# Mutating a minibinder against a DUF465 protein

The target is a DUF465 domain-containing protein from Pseudomonadota, possibly just one domain of it. All structures and effects on binding here are computed predictions, not measurements.

Target sequence: MFPEYRDQISLLKTQDAHFARLFDRHNQLDQEIHNMEAGILHGTTMEIERLKKEKLQLKDQLYAILRNTQA

Starting design: SSEEEEAERRLKALALLRLFQYAEEQADVDDDLSEFREELEEIAEEFGGKFLDNLEFFADFLGDEAEETEDEKKRALYLEMREIVEEIIARLQ

This is the structural model for those sequences.
């Protein structure tokens, strides 16, 4: 645990919940893409490209959140 | 329970946030990464393989920052940080 972050946690509470949901979706997409490319899950080239675009958009949003929380 | 899972997810997100802050601060100050490695070791001990997705995301961020910066010292530092993160990833797999 990181008790030294307690004040920071309090200041970021709403953004932390939003970040966590976006991060979970990013990881879900990453896993789906890898499964489709490995042949474990069915997916067309167009479906994989769409998921990669969504993943990239989430990555940009996650980076923006992380950069904006810096003091 | 569902509340415990959400709490763990938030703690992992905050640990990832701390790593991002460390990368931004360290790139401006010095190149001694012993404290960074200690932080990663503590995170790995706390979460184990449950933090792999976070570490992979952070390694990707360090690579993106290294590619974007025009400062050769910052680029080298980000790549060294990424190498350390990848060592931890390999150990946890």
């Amino acid at each position: 645990m990181f008790p030294e972050y307690r004040d920071q946690i309090s200041l970021l509470k709403t953004q932390d919940a939003h970040f966590a949901r976006l991060f979970d979706r990013h990881n879900q997409l990453d896993q789906e893409i890898h499964n489709m490319e490995a042949g474990i899950l069915h997916g067309t080239t167009m479906e994989i490209e769409r998921l990669k675009k969504e993943k990239l958009q989430l990555k940009d949003q996650l980076y923006a959140i992380l950069r904006n929380t810096q003091a | 329970s569902s509340e415990e899972e959400e709490a763990e997810r938030r703690l992992k997100a905050l640990a990832l946030l701390r790593l991002f802050q460390y990368a931004e601060e360290q790139a401006d100050v010095d190149d001694d990464l012993s404290e960074f490695r200690e932080e990663l070791e503590e995170i790995a001990e706390e979460f184990g393989g449950k933090f792999l997705d976070n570490l992979e995301f952070f390694a990707d961020f360090l690579g993106d920052e290294a590619e974007e910066t025009e400062d050769e010292k910052k680029r080298a530092l980000y790549l060294e940080m990424r190498e350390i993160v990848e060592e931890i990833i390999a150990r946890l797999q």

The 93-residue binder meets the target mainly through helices 1 and 3. Its Ala13, Leu16, Leu17, Phe20, Phe57 and Phe61 cover a nonpolar patch that includes target Phe19, Phe23, Tyr63 and Leu66. Nearby, binder Asp60, Asp64 and Glu65 pair with target Lys59 and Arg67.

Every mutation is in the binder. Each design is built on and compared with the reference, the best design so far, initially the starting one.

## Leu11 to Tyr, Glu24 to Ala, Phe61 to Leu, Asp64 to Leu

Leu11 touches target Met1, Glu24 touches Gln70, Phe61 rests on Tyr63, and Asp64 bonds to Lys59 and Tyr63. Relative to the reference, these mutations are predicted to disfavor complex formation. No reliable pose emerges. Losing both an aromatic ring and a hydrogen bond around Tyr63 may contribute.

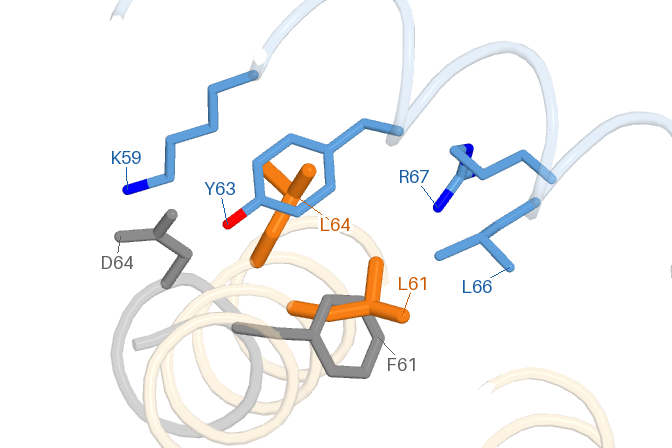
Phe61 to Leu and Asp64 to Leu near target Lys59 and Tyr63, with old side chains gray, new ones orange and target residues blue. Dashes in these pictures mark polar contacts in a single prediction; the description keeps to bonds found in a majority of the models.

## Leu16 to Lys

Leu16 nestles against target Phe19 and Phe23. The binder with lysine here is a weaker predicted hit than the reference. Its placement becomes uncertain, probably because burying a charge against aromatic rings costs hydration without supplying a salt bridge.

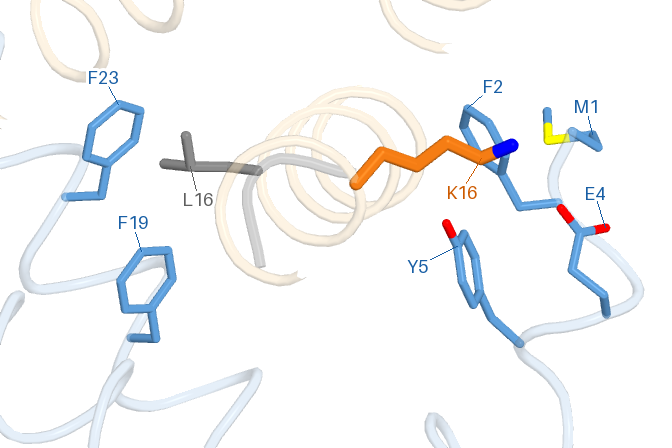
Leu16 to Lys, overlaid on the earlier pose, near target Phe19 and Phe23.

## Phe20 to Lys, Glu65 to Asp

Phe20 lies against target Tyr63 and Leu66, while Glu65 pairs with Arg67. Introduce these mutations and you get a decline in predicted binding. The complex is poorly defined. Replacing a ring with a charge on the nonpolar patch is the likelier cause.

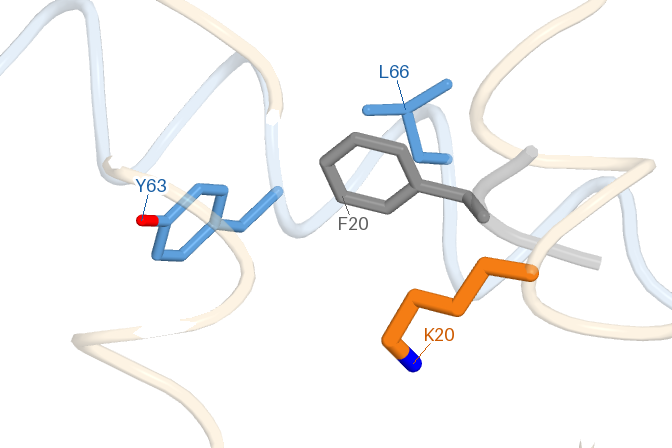
Phe20 to Lys, overlaid on the earlier pose, near target Tyr63 and Leu66.

## Phe61 to Asp

Phe61 contacts target Tyr63 through packing and a backbone hydrogen bond. This mutation seems to disfavor the modelled complex, leaving no dependable pose. A short, charged aspartate presumably cannot cover the tyrosine as a phenyl ring does.

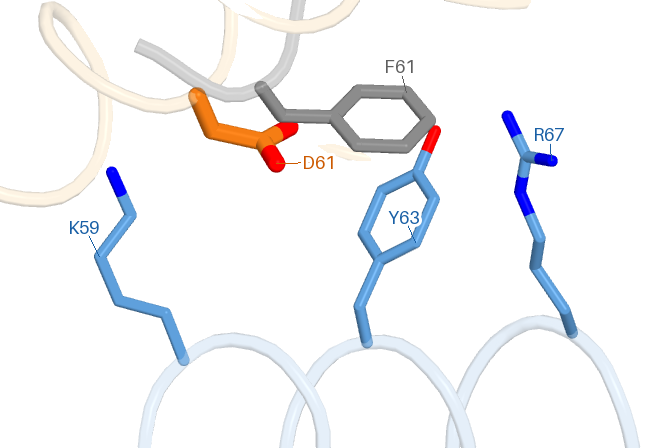
Phe61 to Asp beside target Lys59, Tyr63 and Arg67.

## Ala13 to Val, Gln21 to Glu, Phe57 to Thr, Asp64 to Glu

Ala13 touches target Phe19, Gln21 grazes Thr69 and Gln70, and Asp64 bonds to Lys59 and Tyr63. Phe57 reaches Phe23, His26, Leu62 and Tyr63. This binder is a weaker predicted hit, with no clear docking position. Threonine probably leaves much of Phe57's space empty, though its effect is not isolated.

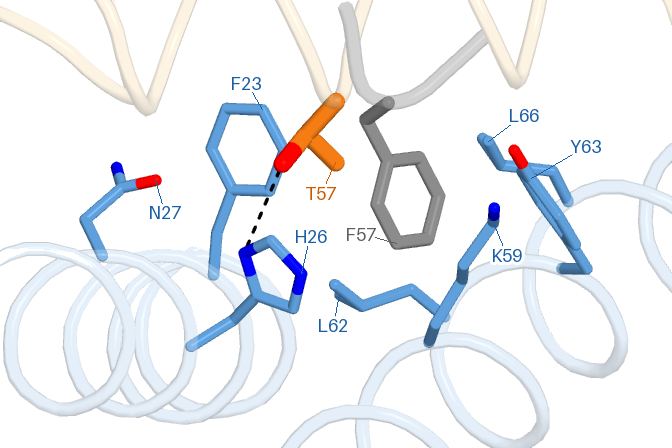
Phe57 to Thr among target Phe23, His26, Leu62 and Tyr63.

## Ala15 to Val, Leu17 to Phe

Ala15 has no stable target contact, and Leu17 leans on target Leu66. Make both changes and predicted binding declines. The model cannot place the binder reliably, perhaps because a rigid ring crowds position 17.

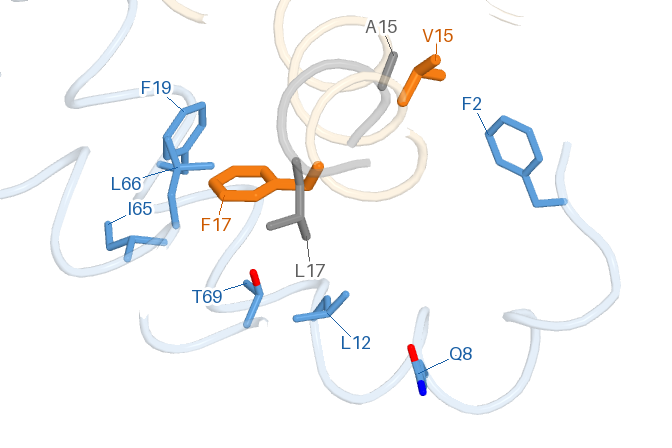
Leu17 to Phe and Ala15 to Val near target Phe19, Leu66 and Thr69.

## Ala15 to His, Glu24 to Trp, Phe57 to Tyr, Asp60 to Glu

Ala15 lacks a steady partner, Glu24 touches target Gln70, Phe57 sits between Phe23 and Tyr63, and Asp60 pairs with Lys59. These mutations are predicted to disfavor complex formation. The pose is unresolved. Tyrosine's hydroxyl might fit poorly at 57, but any of the four could be responsible.

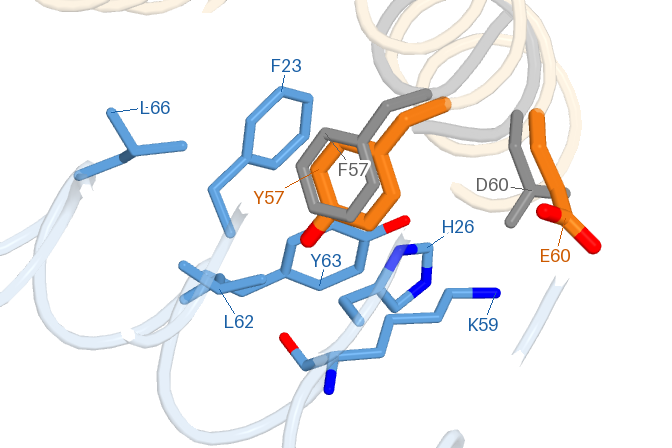
Phe57 to Tyr and Asp60 to Glu, overlaid on the earlier pose, near target Phe23, Lys59 and Tyr63.

## Leu14 to Arg, Leu17 to Ala, Lys74 to Ala, Arg91 to Lys

Leu14 touches target Ile9 and Leu17 touches Leu66, while the other two, on helix 4, make no lasting target contact. This binder is a stronger predicted hit and becomes the reference, with all four mutations.

Arg14 forms a salt bridge with target Asp16, and Ala17 only brushes Leu66. Binder Arg9 and Arg18 stop packing on Ala20 and Tyr5. The new charge pair and reduced bulk may let helix 1 settle differently, but their contributions cannot be separated.

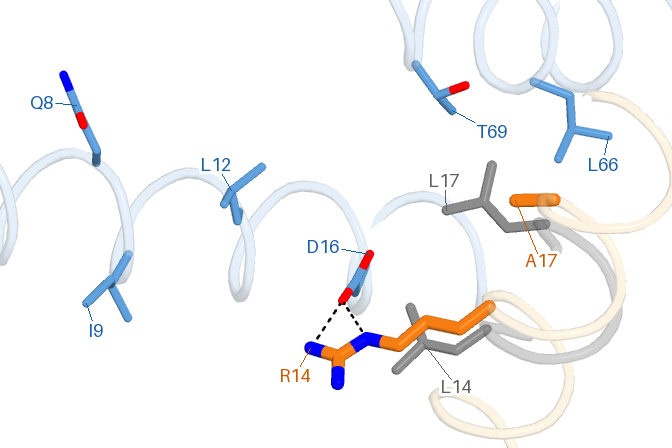
Leu14 to Arg and Leu17 to Ala near target Ile9, Asp16 and Leu66.

## Ala13 to Ile, Leu16 to Val, Phe20 to Asn, Phe61 to Glu

Together, the original residues cover target Phe19, Phe23, Tyr63 and Leu66. Introduce these mutations and you get a large decline in predicted binding. No convincing pose remains, plausibly because both rings against Tyr63 give way to polar groups.

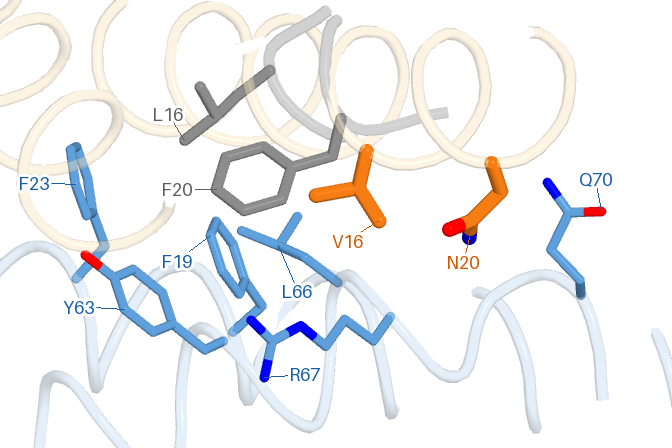
Phe20 to Asn and Leu16 to Val, overlaid on the earlier pose, near target Phe19, Tyr63 and Leu66.

## Glu65 to Val

Glu65 forms a salt bridge with target Arg67. The mutation seems to leave predicted complex formation about unchanged, and the reference keeps glutamate. Valine hardly reaches Arg67, suggesting that this bridge contributes little, as is common when water competes for both charges.

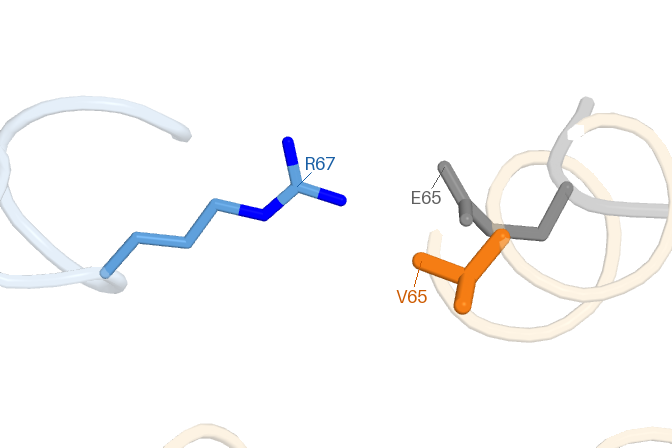
Glu65 to Val beside target Arg67.

## Gln21 to His, Asn54 to Tyr

Gln21 now rests on target Gln70, and Asn54 on Phe23. This binder is a far stronger predicted hit, so both mutations enter the reference.

His21 packs against target Arg67 and hydrogen-bonds to the backbone of Leu66, Arg67 and Thr69, where a helix ends. Tyr54 keeps the Phe23 contact. Binder Ala17 and Arg18 gain contacts with Thr69 and Ala71, and Asp53 moves from Asn27 to Phe23. Satisfying exposed backbone groups and adding aromatic packing could both help.

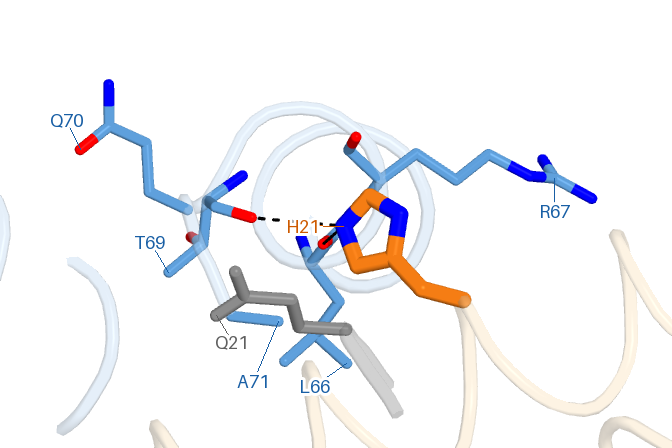
Gln21 to His near target Leu66, Arg67 and Thr69.

## Ala17 to Ser

Ala17 sits against target Thr69. Introduce serine and predicted binding declines. Ser17 keeps that contact and adds hydrogen bonds to the backbone of Leu66 and Thr69, so contacts alone do not explain the loss. The bonds may not repay stripping water from the hydroxyl, and serine also favors helices less than alanine does.

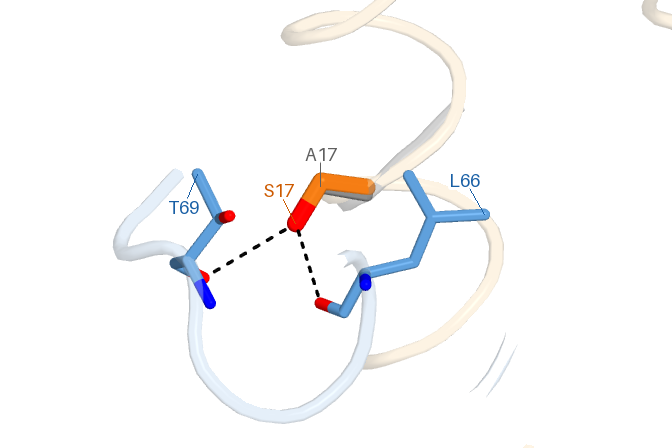
Ala17 to Ser beside target Leu66 and Thr69.

## Ala13 to Ile

Ala13 touches target Phe19. Relative to the reference, isoleucine is predicted to favor complex formation, and it is carried forward. Ile13 reaches both Phe19 and Asp16, while binder Arg9 regains Ala20. The larger side chain probably fills spare room. Its earlier appearance in a losing design shows how grouped mutations can mask a useful one.

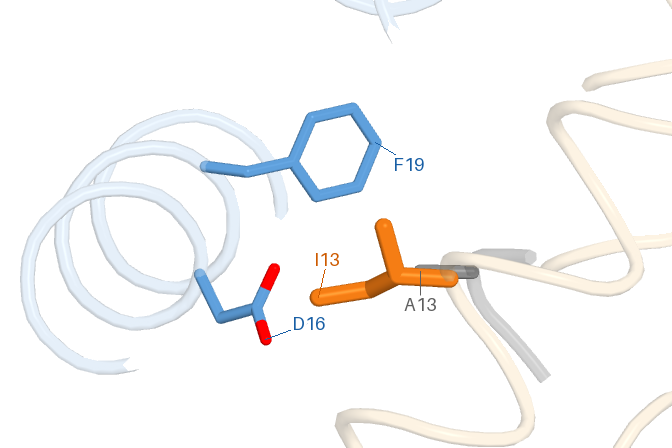
Ala13 to Ile beside target Asp16 and Phe19.

## Arg18 to Thr, Tyr54 to Ile, Asp64 to Trp, Glu65 to Gln

Arg18 touches target Ala71, Tyr54 touches Phe23, Asp64 bonds to Lys59 and Tyr63, and Glu65 pairs with Arg67. This binder is a far weaker predicted hit, without a trustworthy pose. Since Glu65 tolerated valine, suspicion falls on the others, particularly the lost ring at 54 and bulky tryptophan at 64.

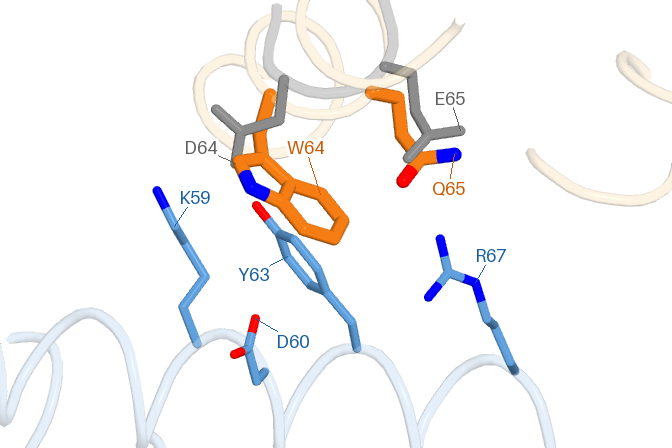
Asp64 to Trp and Glu65 to Gln, overlaid on the earlier pose, near target Lys59, Tyr63 and Arg67.

## Ile13 to Arg, Arg14 to Asn

Ile13 contacts target Asp16 and Phe19, while Arg14 pairs with Asp16 and touches Thr69. Swap both and you get no real shift in predicted binding, so the reference stands.

Arg13 takes over the Asp16 salt bridge while still packing on Phe19, which likely compensates for Asn14 only skimming Thr69. Binder Phe57 gains contact with Leu66, and His21 loses its bond to that residue's backbone.

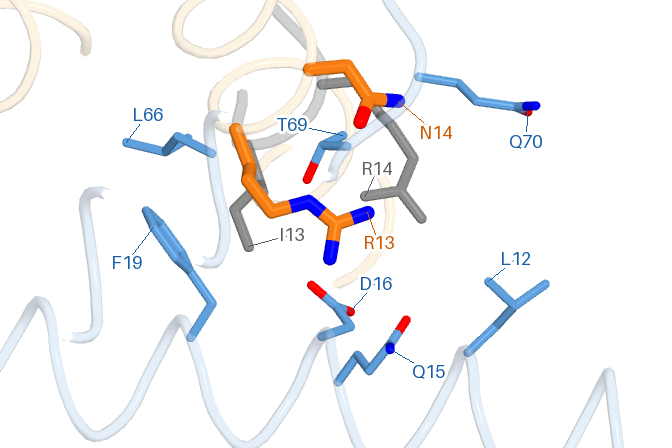
Ile13 to Arg and Arg14 to Asn near target Asp16, Phe19 and Thr69.

## Arg9 to Leu, Ile13 to Arg, His21 to Tyr, Asp64 to Leu

Arg9 touches target Ala20, Ile13 contacts Asp16 and Phe19, His21 bonds to the backbone of Leu66 and Thr69, and Asp64 bonds to Lys59 and Tyr63. These mutations are predicted to strongly disfavor complex formation.

Leu9 keeps the Ala20 contact, and binder Tyr54 gains Phe19. Arg13 retains Phe19, bonds to Thr69 and takes the Asp16 bridge from Arg14. Tyr21, however, has no steady partner, and Leu64 scarcely meets Tyr63. Losing those two polar anchors is the likeliest explanation.

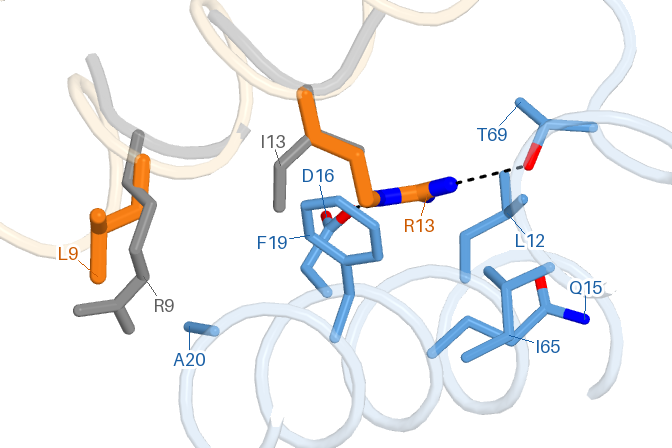
Ile13 to Arg and Arg9 to Leu near target Asp16, Phe19, Ala20 and Thr69.

## What this target wants from a binder

The best design carries Ile13, Arg14, Ala17, His21, Tyr54, Ala74 and Lys91. It is predicted to bind far better than the start, with a confidently modelled interface.

Final design: SSEEEEAERRLKIRALARLFHYAEEQADVDDDLSEFREELEEIAEEFGGKFLDYLEFFADFLGDEAEETEDEKARALYLEMREIVEEIIAKLQ

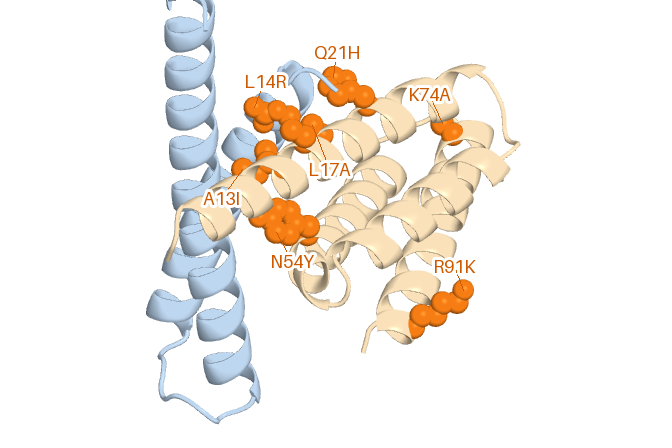
The final complex, with the target pale blue, the binder pale orange and side chains differing from the start as orange spheres.

The predictions favor a nonpolar center: binder Leu16, Phe20, Phe57 and Phe61 covering target Phe23, Tyr63 and Leu66. They disfavor charge there, most directly at 16 and 61. They also favor a larger side chain such as isoleucine at 13, against target Phe19, and small, nonpolar alanine at 17, where even serine costs predicted binding.

Around that center, they favor histidine at 21 for the target's backbone, tyrosine at 54 against Phe23, an arginine at 13 or 14 for Asp16, and aspartate at 64 for Lys59 and Tyr63. These preferences are less certain because they come from grouped mutations. The salt bridge from binder Glu65 appears dispensable.